# Mutating a minibinder against a DUF1858 protein

A phenylalanine on a loop, the only aromatic residue in the site, distinguished this surface of the target, a DUF1858 domain-containing protein from Desulfobacterales. The binder was a 70-residue miniprotein. All structures and outcomes described here came from model predictions, and none from an experiment.

Target sequence: MNSIKQNDITPDMTVLDIIGKYRETEAVFKRYDAAAGECICCNALFETVKEISEKYEIDLQEILRDLHSAISGPG

Starting binder: EETEEELIEEIEEMLEEMGIDEDEEEEDNLATFAYRKLRKFLKKNKNPKRRRRTLRKLLKFLKKVKEAQN

A model of the two together, with the target as the first chain:
Amino acid sequence: MNSIKQNDITPDMTVLDIIGKYRETEAVFKRYDAAAGECICCNALFETVKEISEKYEIDLQEILRDLHSAISGPG
Amino acid sequence: EETEEELIEEIEEMLEEMGIDEDEEEEDNLATFAYRKLRKFLKKNKNPKRRRRTLRKLLKFLKKVKEAQN
Repeated sequence: MNSIKQNDITPDMTVLDIIGKYRETEAVFKRYDAAAGECICCNALFETVKEISEKYEIDLQEILRDLHSAISGPG
Repeated sequence: EETEEELIEEIEEMLEEMGIDEDEEEEDNLATFAYRKLRKFLKKNKNPKRRRRTLRKLLKFLKKVKEAQN
């Protein structure tokens, strides 16, 4: 289940770091707002992906996969 | 080790050096966006340790942005 990432997004990057590099990833975090019960980009902007997965009980590998999909593009 | 006030001053100085105007809207500059979100975070979170950690993360981000401009 631990697929190879393209080194672009890691669990220790903050939400801010990620959307700063890849603006399209903001939409991914917005999709998880319902599960979190609040706006992640508003309330957890400075937390790492690992930290938000723990805080909001989001599957870490699932959100990382979604983030990588957003930046890879369909091609 | 730095106090919350010291961190805020450093952040404000960096924003000023970068030419950030408070009239800039949310999408023109990522630093402006992040600072606005920092203010919202501080309104909601009263834990001093979390507030300082968050301030340090924004400062680190701004330093990266400033260095990338050079």

At the start, the binder's second and third helices faced the target. Binder Leu38, Thr54, Lys57 and Leu58 surrounded that loop residue, target Phe46, while binder Leu30, Ala34 and Phe61 covered target Leu16. Each mutant was made from the best binder so far, called the parent, and compared with it.

## 1. Positions 34, 50 and 58

With tryptophan in place of Ala34, leucine in place of Arg50 and phenylalanine in place of Leu58, the mutant ranked lower. It could not be placed reliably on the target. Crowding near target Leu16 and Phe46 was a possible cause, as was removal of the salt bridge between Arg50 and target Glu47.

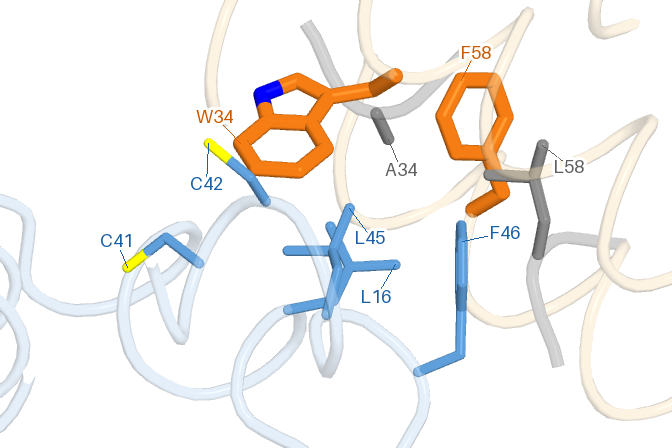
Tryptophan in place of Ala34 and phenylalanine in place of Leu58 near target Leu16 and Phe46, with old side chains gray, new ones orange and target residues blue. Dashes in these pictures mark polar contacts in a single prediction; the text follows the consensus of the predictions, so the two can differ.

## 2. Positions 30, 34 and 37

Serine in place of Leu30, leucine in place of Ala34 and glutamate in place of Lys37 were predicted to weaken binding. No dependable complex emerged. In the parent, Leu30 had covered target Leu16 and Gly20, and Lys37 had lain along target Cys42 and Leu45. Shorter polar replacements may have covered these surfaces poorly.

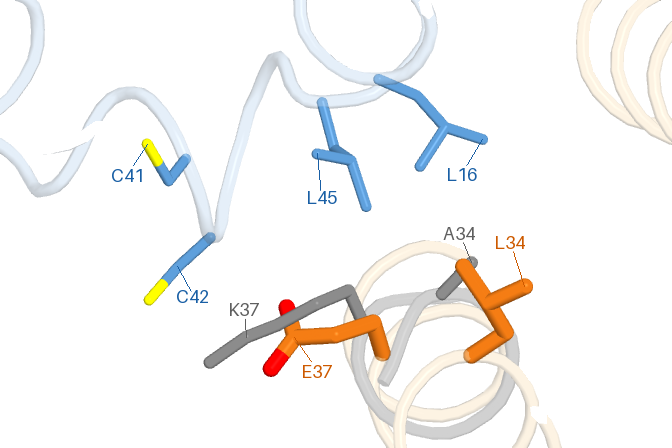
Glutamate in place of Lys37 and leucine in place of Ala34, overlaid on the parent's pose near target Leu16, Cys42 and Leu45.

## 3. Position 54

Alanine in place of Thr54 was predicted to strengthen binding. Both side chains reached target Phe46 from helix 3, but the surrounding contacts changed. Binder Phe41 now met Phe46, while binder Lys57 left that ring for target Thr14 and a salt bridge with Asp17. Binder Leu58 eased away from Phe46, and Leu30 from target Gly20. The smaller side chain, lacking a hydroxyl, probably let the helices settle differently around the ring. This mutant became the parent.

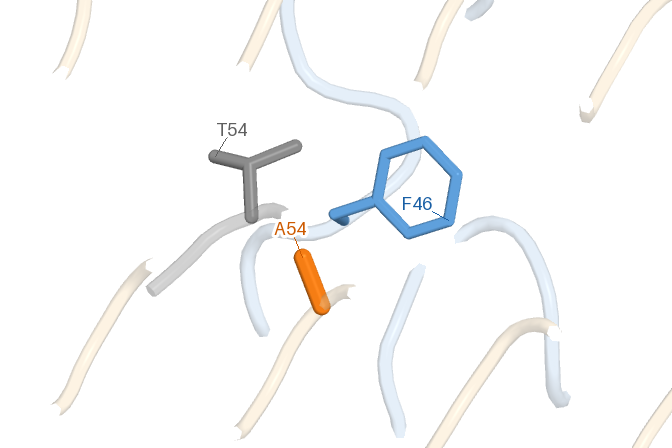
Alanine in place of Thr54 beside target Phe46.

## 4. Position 34

Tyrosine in place of Ala34 gave a poorer predicted binder. This helix 2 position kept its contact with target Leu16 and added Leu45, but binder Phe33 lost Leu45 and binder Phe61 lost target Gly20. The bulky ring apparently gained its contact at its neighbors' expense.

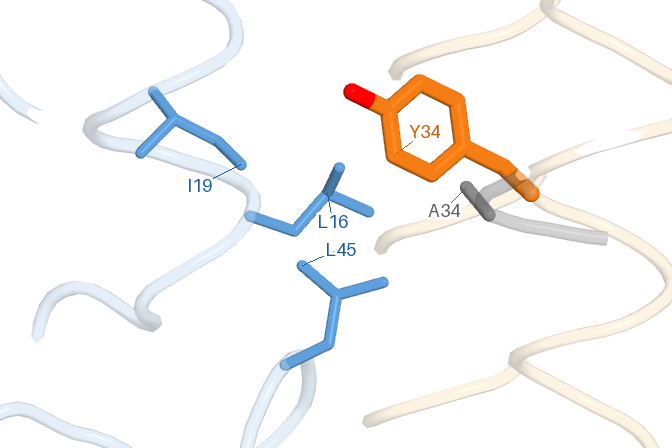
Tyrosine in place of Ala34 near target Leu16, Ile19 and Leu45.

## 5. Positions 57 and 58

Arginine in place of Lys57, together with methionine in place of Leu58, ranked higher. Arg57 stayed against target Thr14, exchanged the Asp17 salt bridge for one with Glu51, and hydrogen-bonded to the Phe46 backbone. Flexible Met58 rested on Phe46, which leucine had only grazed. These gains seemingly outweighed the contacts lost by binder Phe41, Arg53 and Phe61, although neither mutation was tested alone. Both were carried forward.

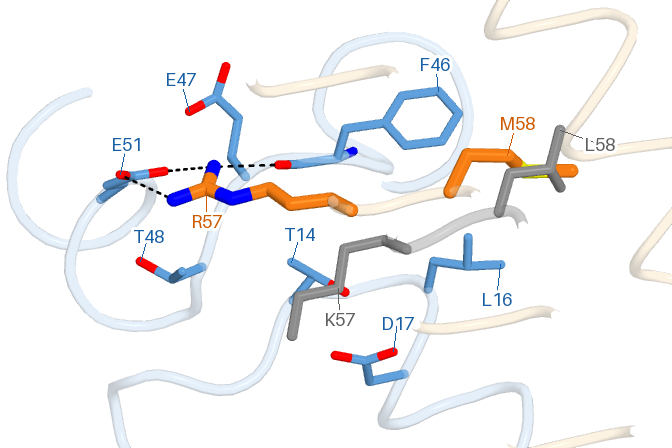
Arginine in place of Lys57 and methionine in place of Leu58 near target Thr14, Phe46 and Glu51.

## 6. Positions 30, 53 and 57

Phenylalanine in place of Leu30, with tyrosine in place of both Arg53 and Arg57, was strongly disfavored by the calculation. Phe30 extended its reach to target Gly20 and Arg23, while position 53 remained marginal. Tyr57 hydrogen-bonded to target Thr14 and Asp17 but lacked arginine's links to Glu51 and the Phe46 backbone, a plausible source of the decline.

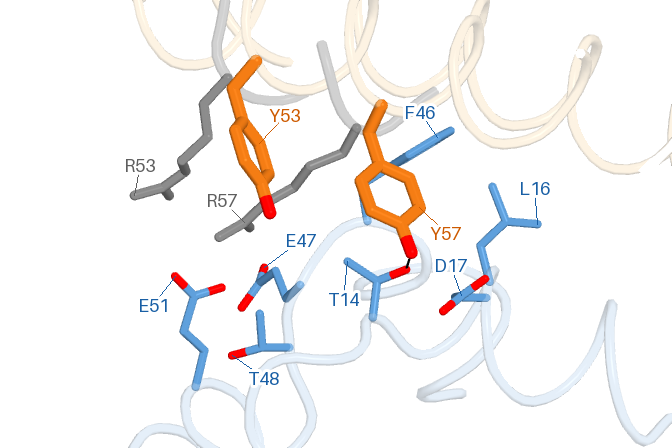
Tyrosine in place of Arg57 and Arg53 near target Thr14, Asp17, Phe46 and Glu51.

## 7. Positions 33, 57 and 61

The mutant with methionine in place of Phe33, phenylalanine in place of Arg57 and tyrosine in place of Phe61 was expected to be a much weaker binder. Met33 lost hold of target Leu45, whereas Tyr61 stayed on Leu16. Phe57 touched target Thr14 and Phe46, but its side chain could offer neither a hydrogen bond nor a charge. A restored salt bridge from binder Arg53 to target Glu51 evidently did not compensate.

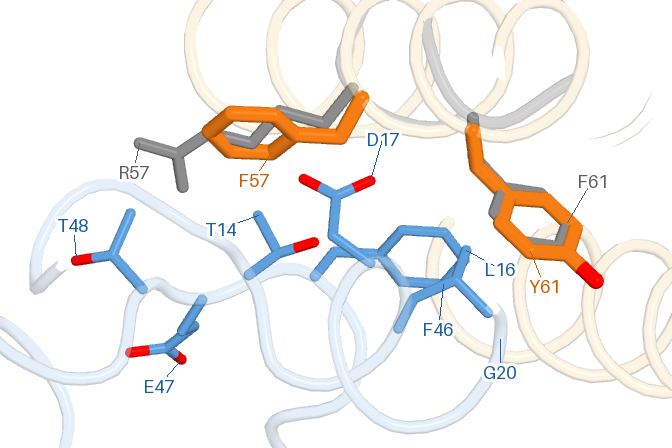
Phenylalanine in place of Arg57 and tyrosine in place of Phe61 near target Thr14, Leu16 and Phe46.

## 8. Positions 30, 34 and 61

Threonine in place of Leu30, valine in place of Ala34 and leucine in place of Phe61 ranked far lower. The binding geometry was uncertain. All three original residues had touched target Leu16, so reshaping them together may have dismantled its hydrophobic cover.

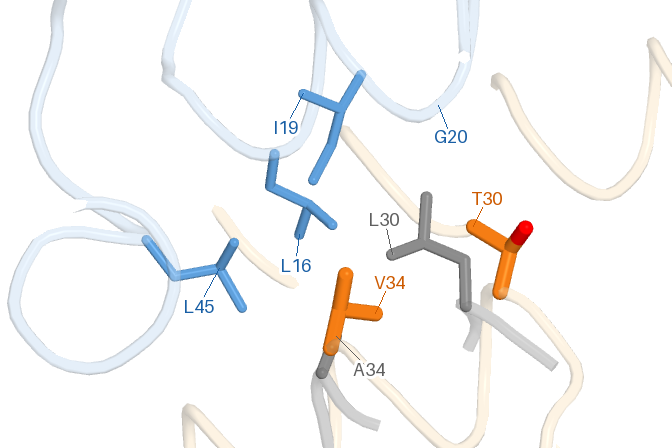
Threonine in place of Leu30 and valine in place of Ala34, overlaid on the parent's pose near target Leu16 and Ile19.

## 9. Positions 53, 57 and 58

Lysine in place of each of Arg53, Arg57 and Met58 made a much poorer predicted binder. Without a trustworthy complex, causes could only be inferred. Lys58 would have put a charge where methionine met target Phe46, and Lys57 lacked the broad guanidinium group that lets arginine engage several acceptors.

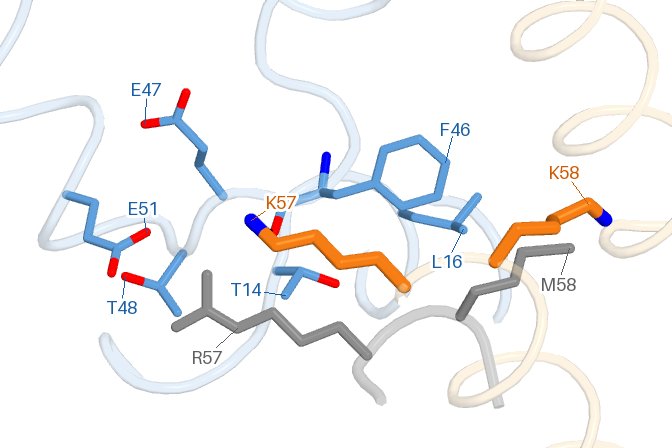
Lysine in place of Arg57 and Met58 near target Thr14, Phe46 and Glu51.

## 10. Positions 30, 54 and 57

Isoleucine in place of Leu30 and tyrosine in place of both Ala54 and Arg57 were predicted to weaken binding greatly. Ile30 kept target Leu16, and both tyrosines touched target Phe46 and formed hydrogen bonds elsewhere. However, Arg57's polar links vanished and the binder shifted, bringing its Arg50 near the like-charged target Lys55. Bulk at position 54 may have forced the move.

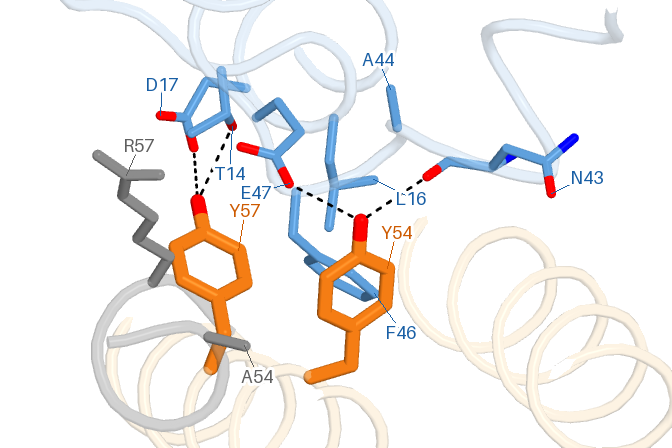
Tyrosine in place of Arg57 and Ala54 near target Thr14, Asp17, Phe46 and Glu47.

## 11. Position 28

Lysine in place of Asp28 left the ranking about the same. This loop residue had only brushed target Arg23, and lysine found no lasting partner, suggesting that charge mattered little there.

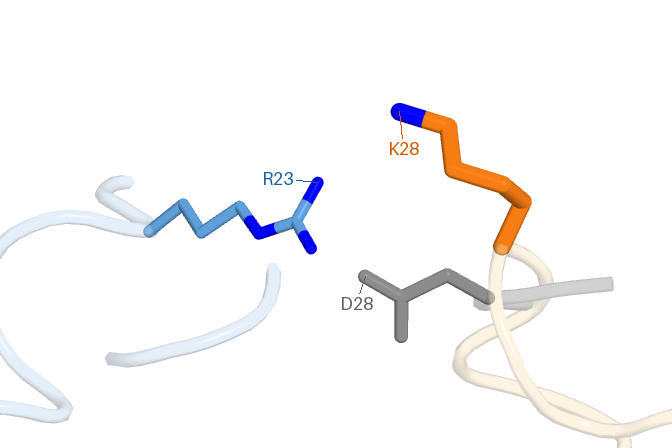
Lysine in place of Asp28 near target Arg23.

## 12. Positions 28, 37 and 45

With proline in place of Asp28, arginine in place of Lys37 and serine in place of Asn45, predicted binding was essentially unchanged. Neither new loop residue engaged the target. Arg37 preserved the packing against target Cys42 and Leu45 and added a hydrogen bond to the Cys42 backbone, but the parent was retained.

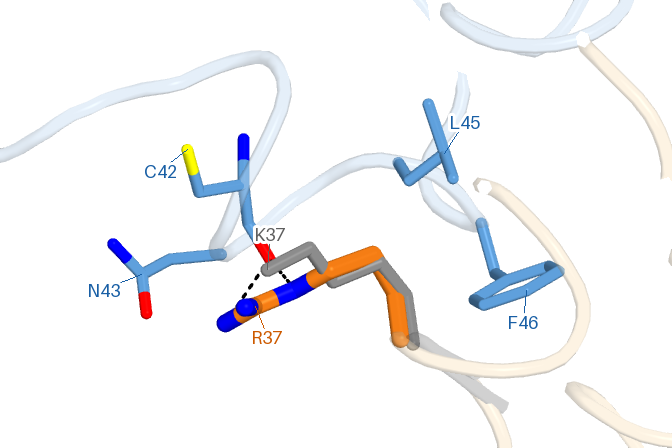
Arginine in place of Lys37 near target Cys42 and Leu45.

## 13. Positions 37, 41 and 60

Arginine in place of Lys37, leucine in place of Phe41 and arginine in place of Lys60 were favored by the calculation. Arg37 again bonded to the target Cys42 backbone, and Leu41 skimmed target Phe46. Arg60 formed a salt bridge with target Asp17, where lysine had held no steady contact. Since Arg37 had appeared in a neutral mutant, this bridge was an attractive but unproven explanation. All three mutations were kept.

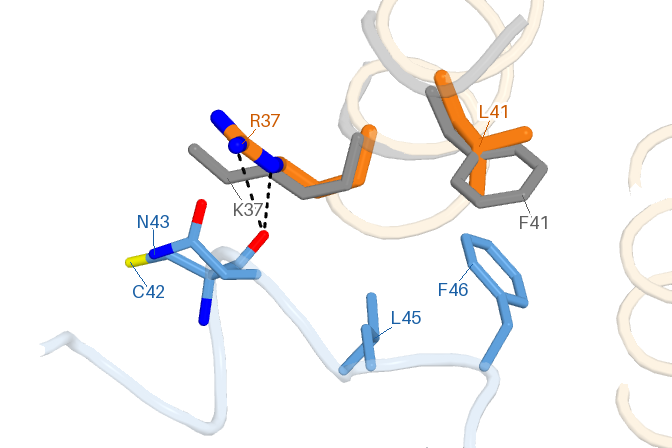
Arginine in place of Lys37 and leucine in place of Phe41 near target Cys42, Leu45 and Phe46.

## 14. Positions 30, 57 and 61

Threonine in place of Leu30, glutamate in place of Arg57 and tyrosine in place of Phe61 were expected to give a weaker binder. Thr30 touched target Gly20 instead of Leu16 and Ile19, while Tyr61 kept Leu16. Glu57 lost arginine's polar links and sat near target Asp17, where repulsion probably added to the cost.

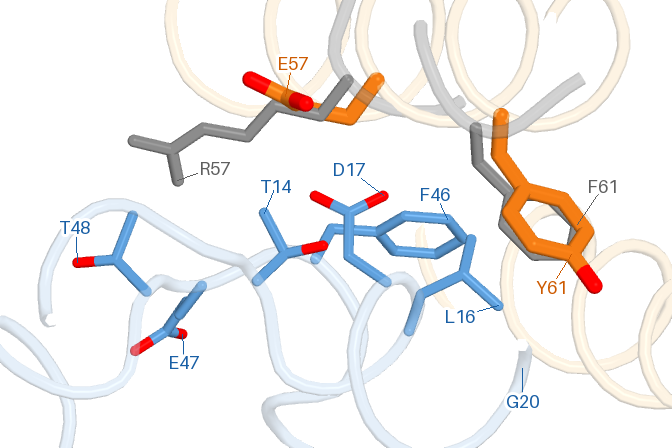
Glutamate in place of Arg57 and tyrosine in place of Phe61 near target Leu16, Asp17 and Phe46.

## 15. Positions 22, 29 and 32

Proline in place of Glu22, serine in place of Asn29 and alanine in place of Thr32 produced a better predicted binder. None of these positions held the target before or after, so contacts did not explain the result. A stiffer loop or a steadier helix 2 was conceivable. This mutant became the parent.

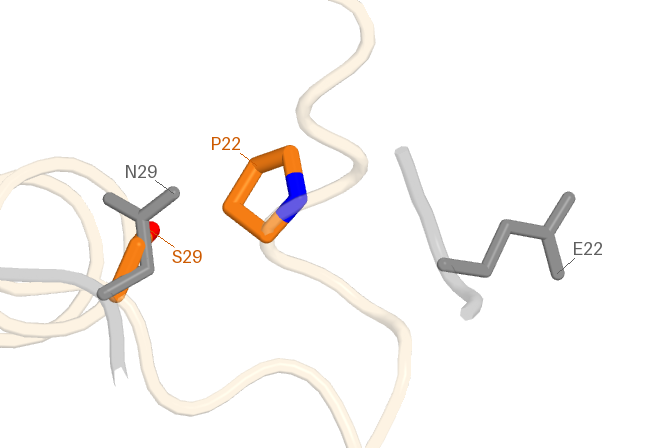
Proline in place of Glu22 and serine in place of Asn29, with the old binder overlaid on the new pose and no target residue close enough to draw.

## 16. Positions 37, 38 and 61

With tyrosine in place of Arg37, lysine in place of Leu38 and tryptophan in place of Phe61, the mutant ranked far lower. Its placement was unresolved. Possible causes included losing arginine's bond to target Cys42, introducing charge beside Phe46 and crowding Leu16.

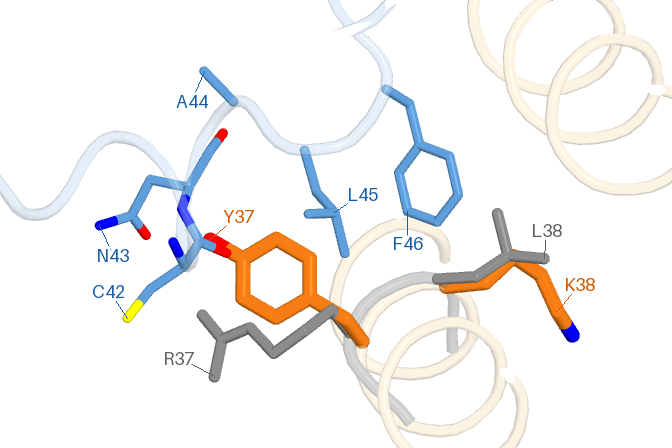
Tyrosine in place of Arg37 and lysine in place of Leu38, overlaid on the parent's pose near target Cys42, Leu45 and Phe46.

## 17. Positions 65 and 70

Glutamine in place of both Val65 and Asn70 ranked about level with the parent. Gln65 just reached target Gly20 and position 70 stayed free, consistent with both lying outside the main interface. Neither was kept.

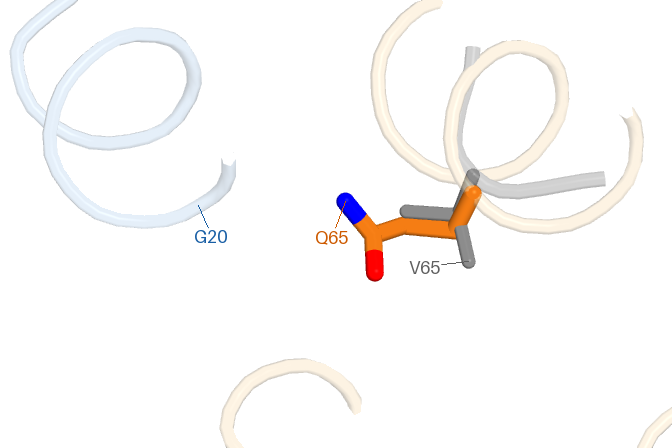
Glutamine in place of Val65 near target Gly20.

## 18. Positions 57 and 61

Tyrosine in place of Arg57 and aspartate in place of Phe61 were predicted to weaken binding sharply. No reliable arrangement was found. Arginine's polar links were removed, and a carboxylate was probably a poor substitute for the ring that had covered target Leu16.

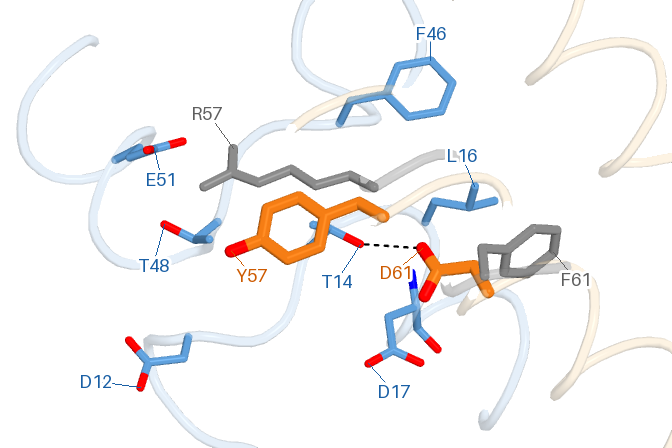
Tyrosine in place of Arg57 and aspartate in place of Phe61 near target Leu16, Asp17, Phe46 and Glu51.

## What the predictions favored

Mutant 15 was the best design and ranked far above the start. It combined its own mutations with those of mutants 3, 5 and 13.

Final binder: EETEEELIEEIEEMLEEMGIDPDEEEEDSLAAFAYRRLRKLLKKNKNPKRRRRALRRMLRFLKKVKEAQN

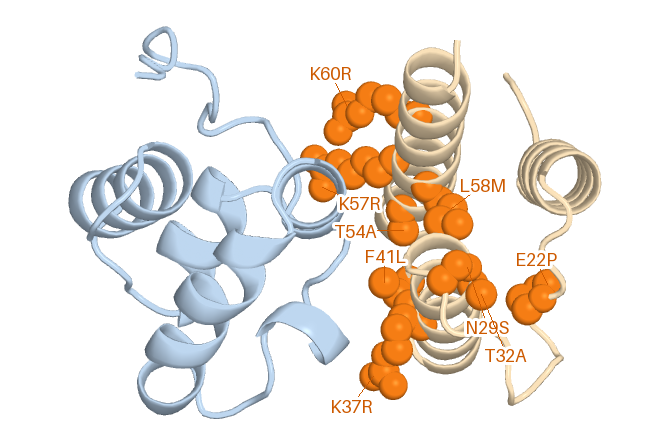
The final complex, with the target pale blue, the binder pale orange and side chains that differ from the start as orange spheres.

The predictions favored nonpolar cover for two target residues: Phe46, enclosed by binder Leu38, Ala54 and Met58, and Leu16, enclosed by binder Leu30, Ala34 and Phe61. Binder Phe33 added packing against target Leu45. Single mutations supported small side chains within these patches, since alanine outranked threonine at position 54 and tyrosine at position 34.

Around that core, the calculation favored long, positively charged side chains. Binder Arg57 joined target Glu51 and the Phe46 backbone, and binder Arg37 reached the target Cys42 backbone. Binder Arg53 paired with target Glu47, and binder Arg60 and Lys64 with target Asp17.

The predictions argued against bulk at binder positions 34 and 54, polar or charged residues in the nonpolar patches, and replacing Arg57. Every mutant that lost this arginine ranked lower, even when new hydrogen bonds formed. Apart from tyrosine at position 34, however, these warnings rested on mutants with several changes at once.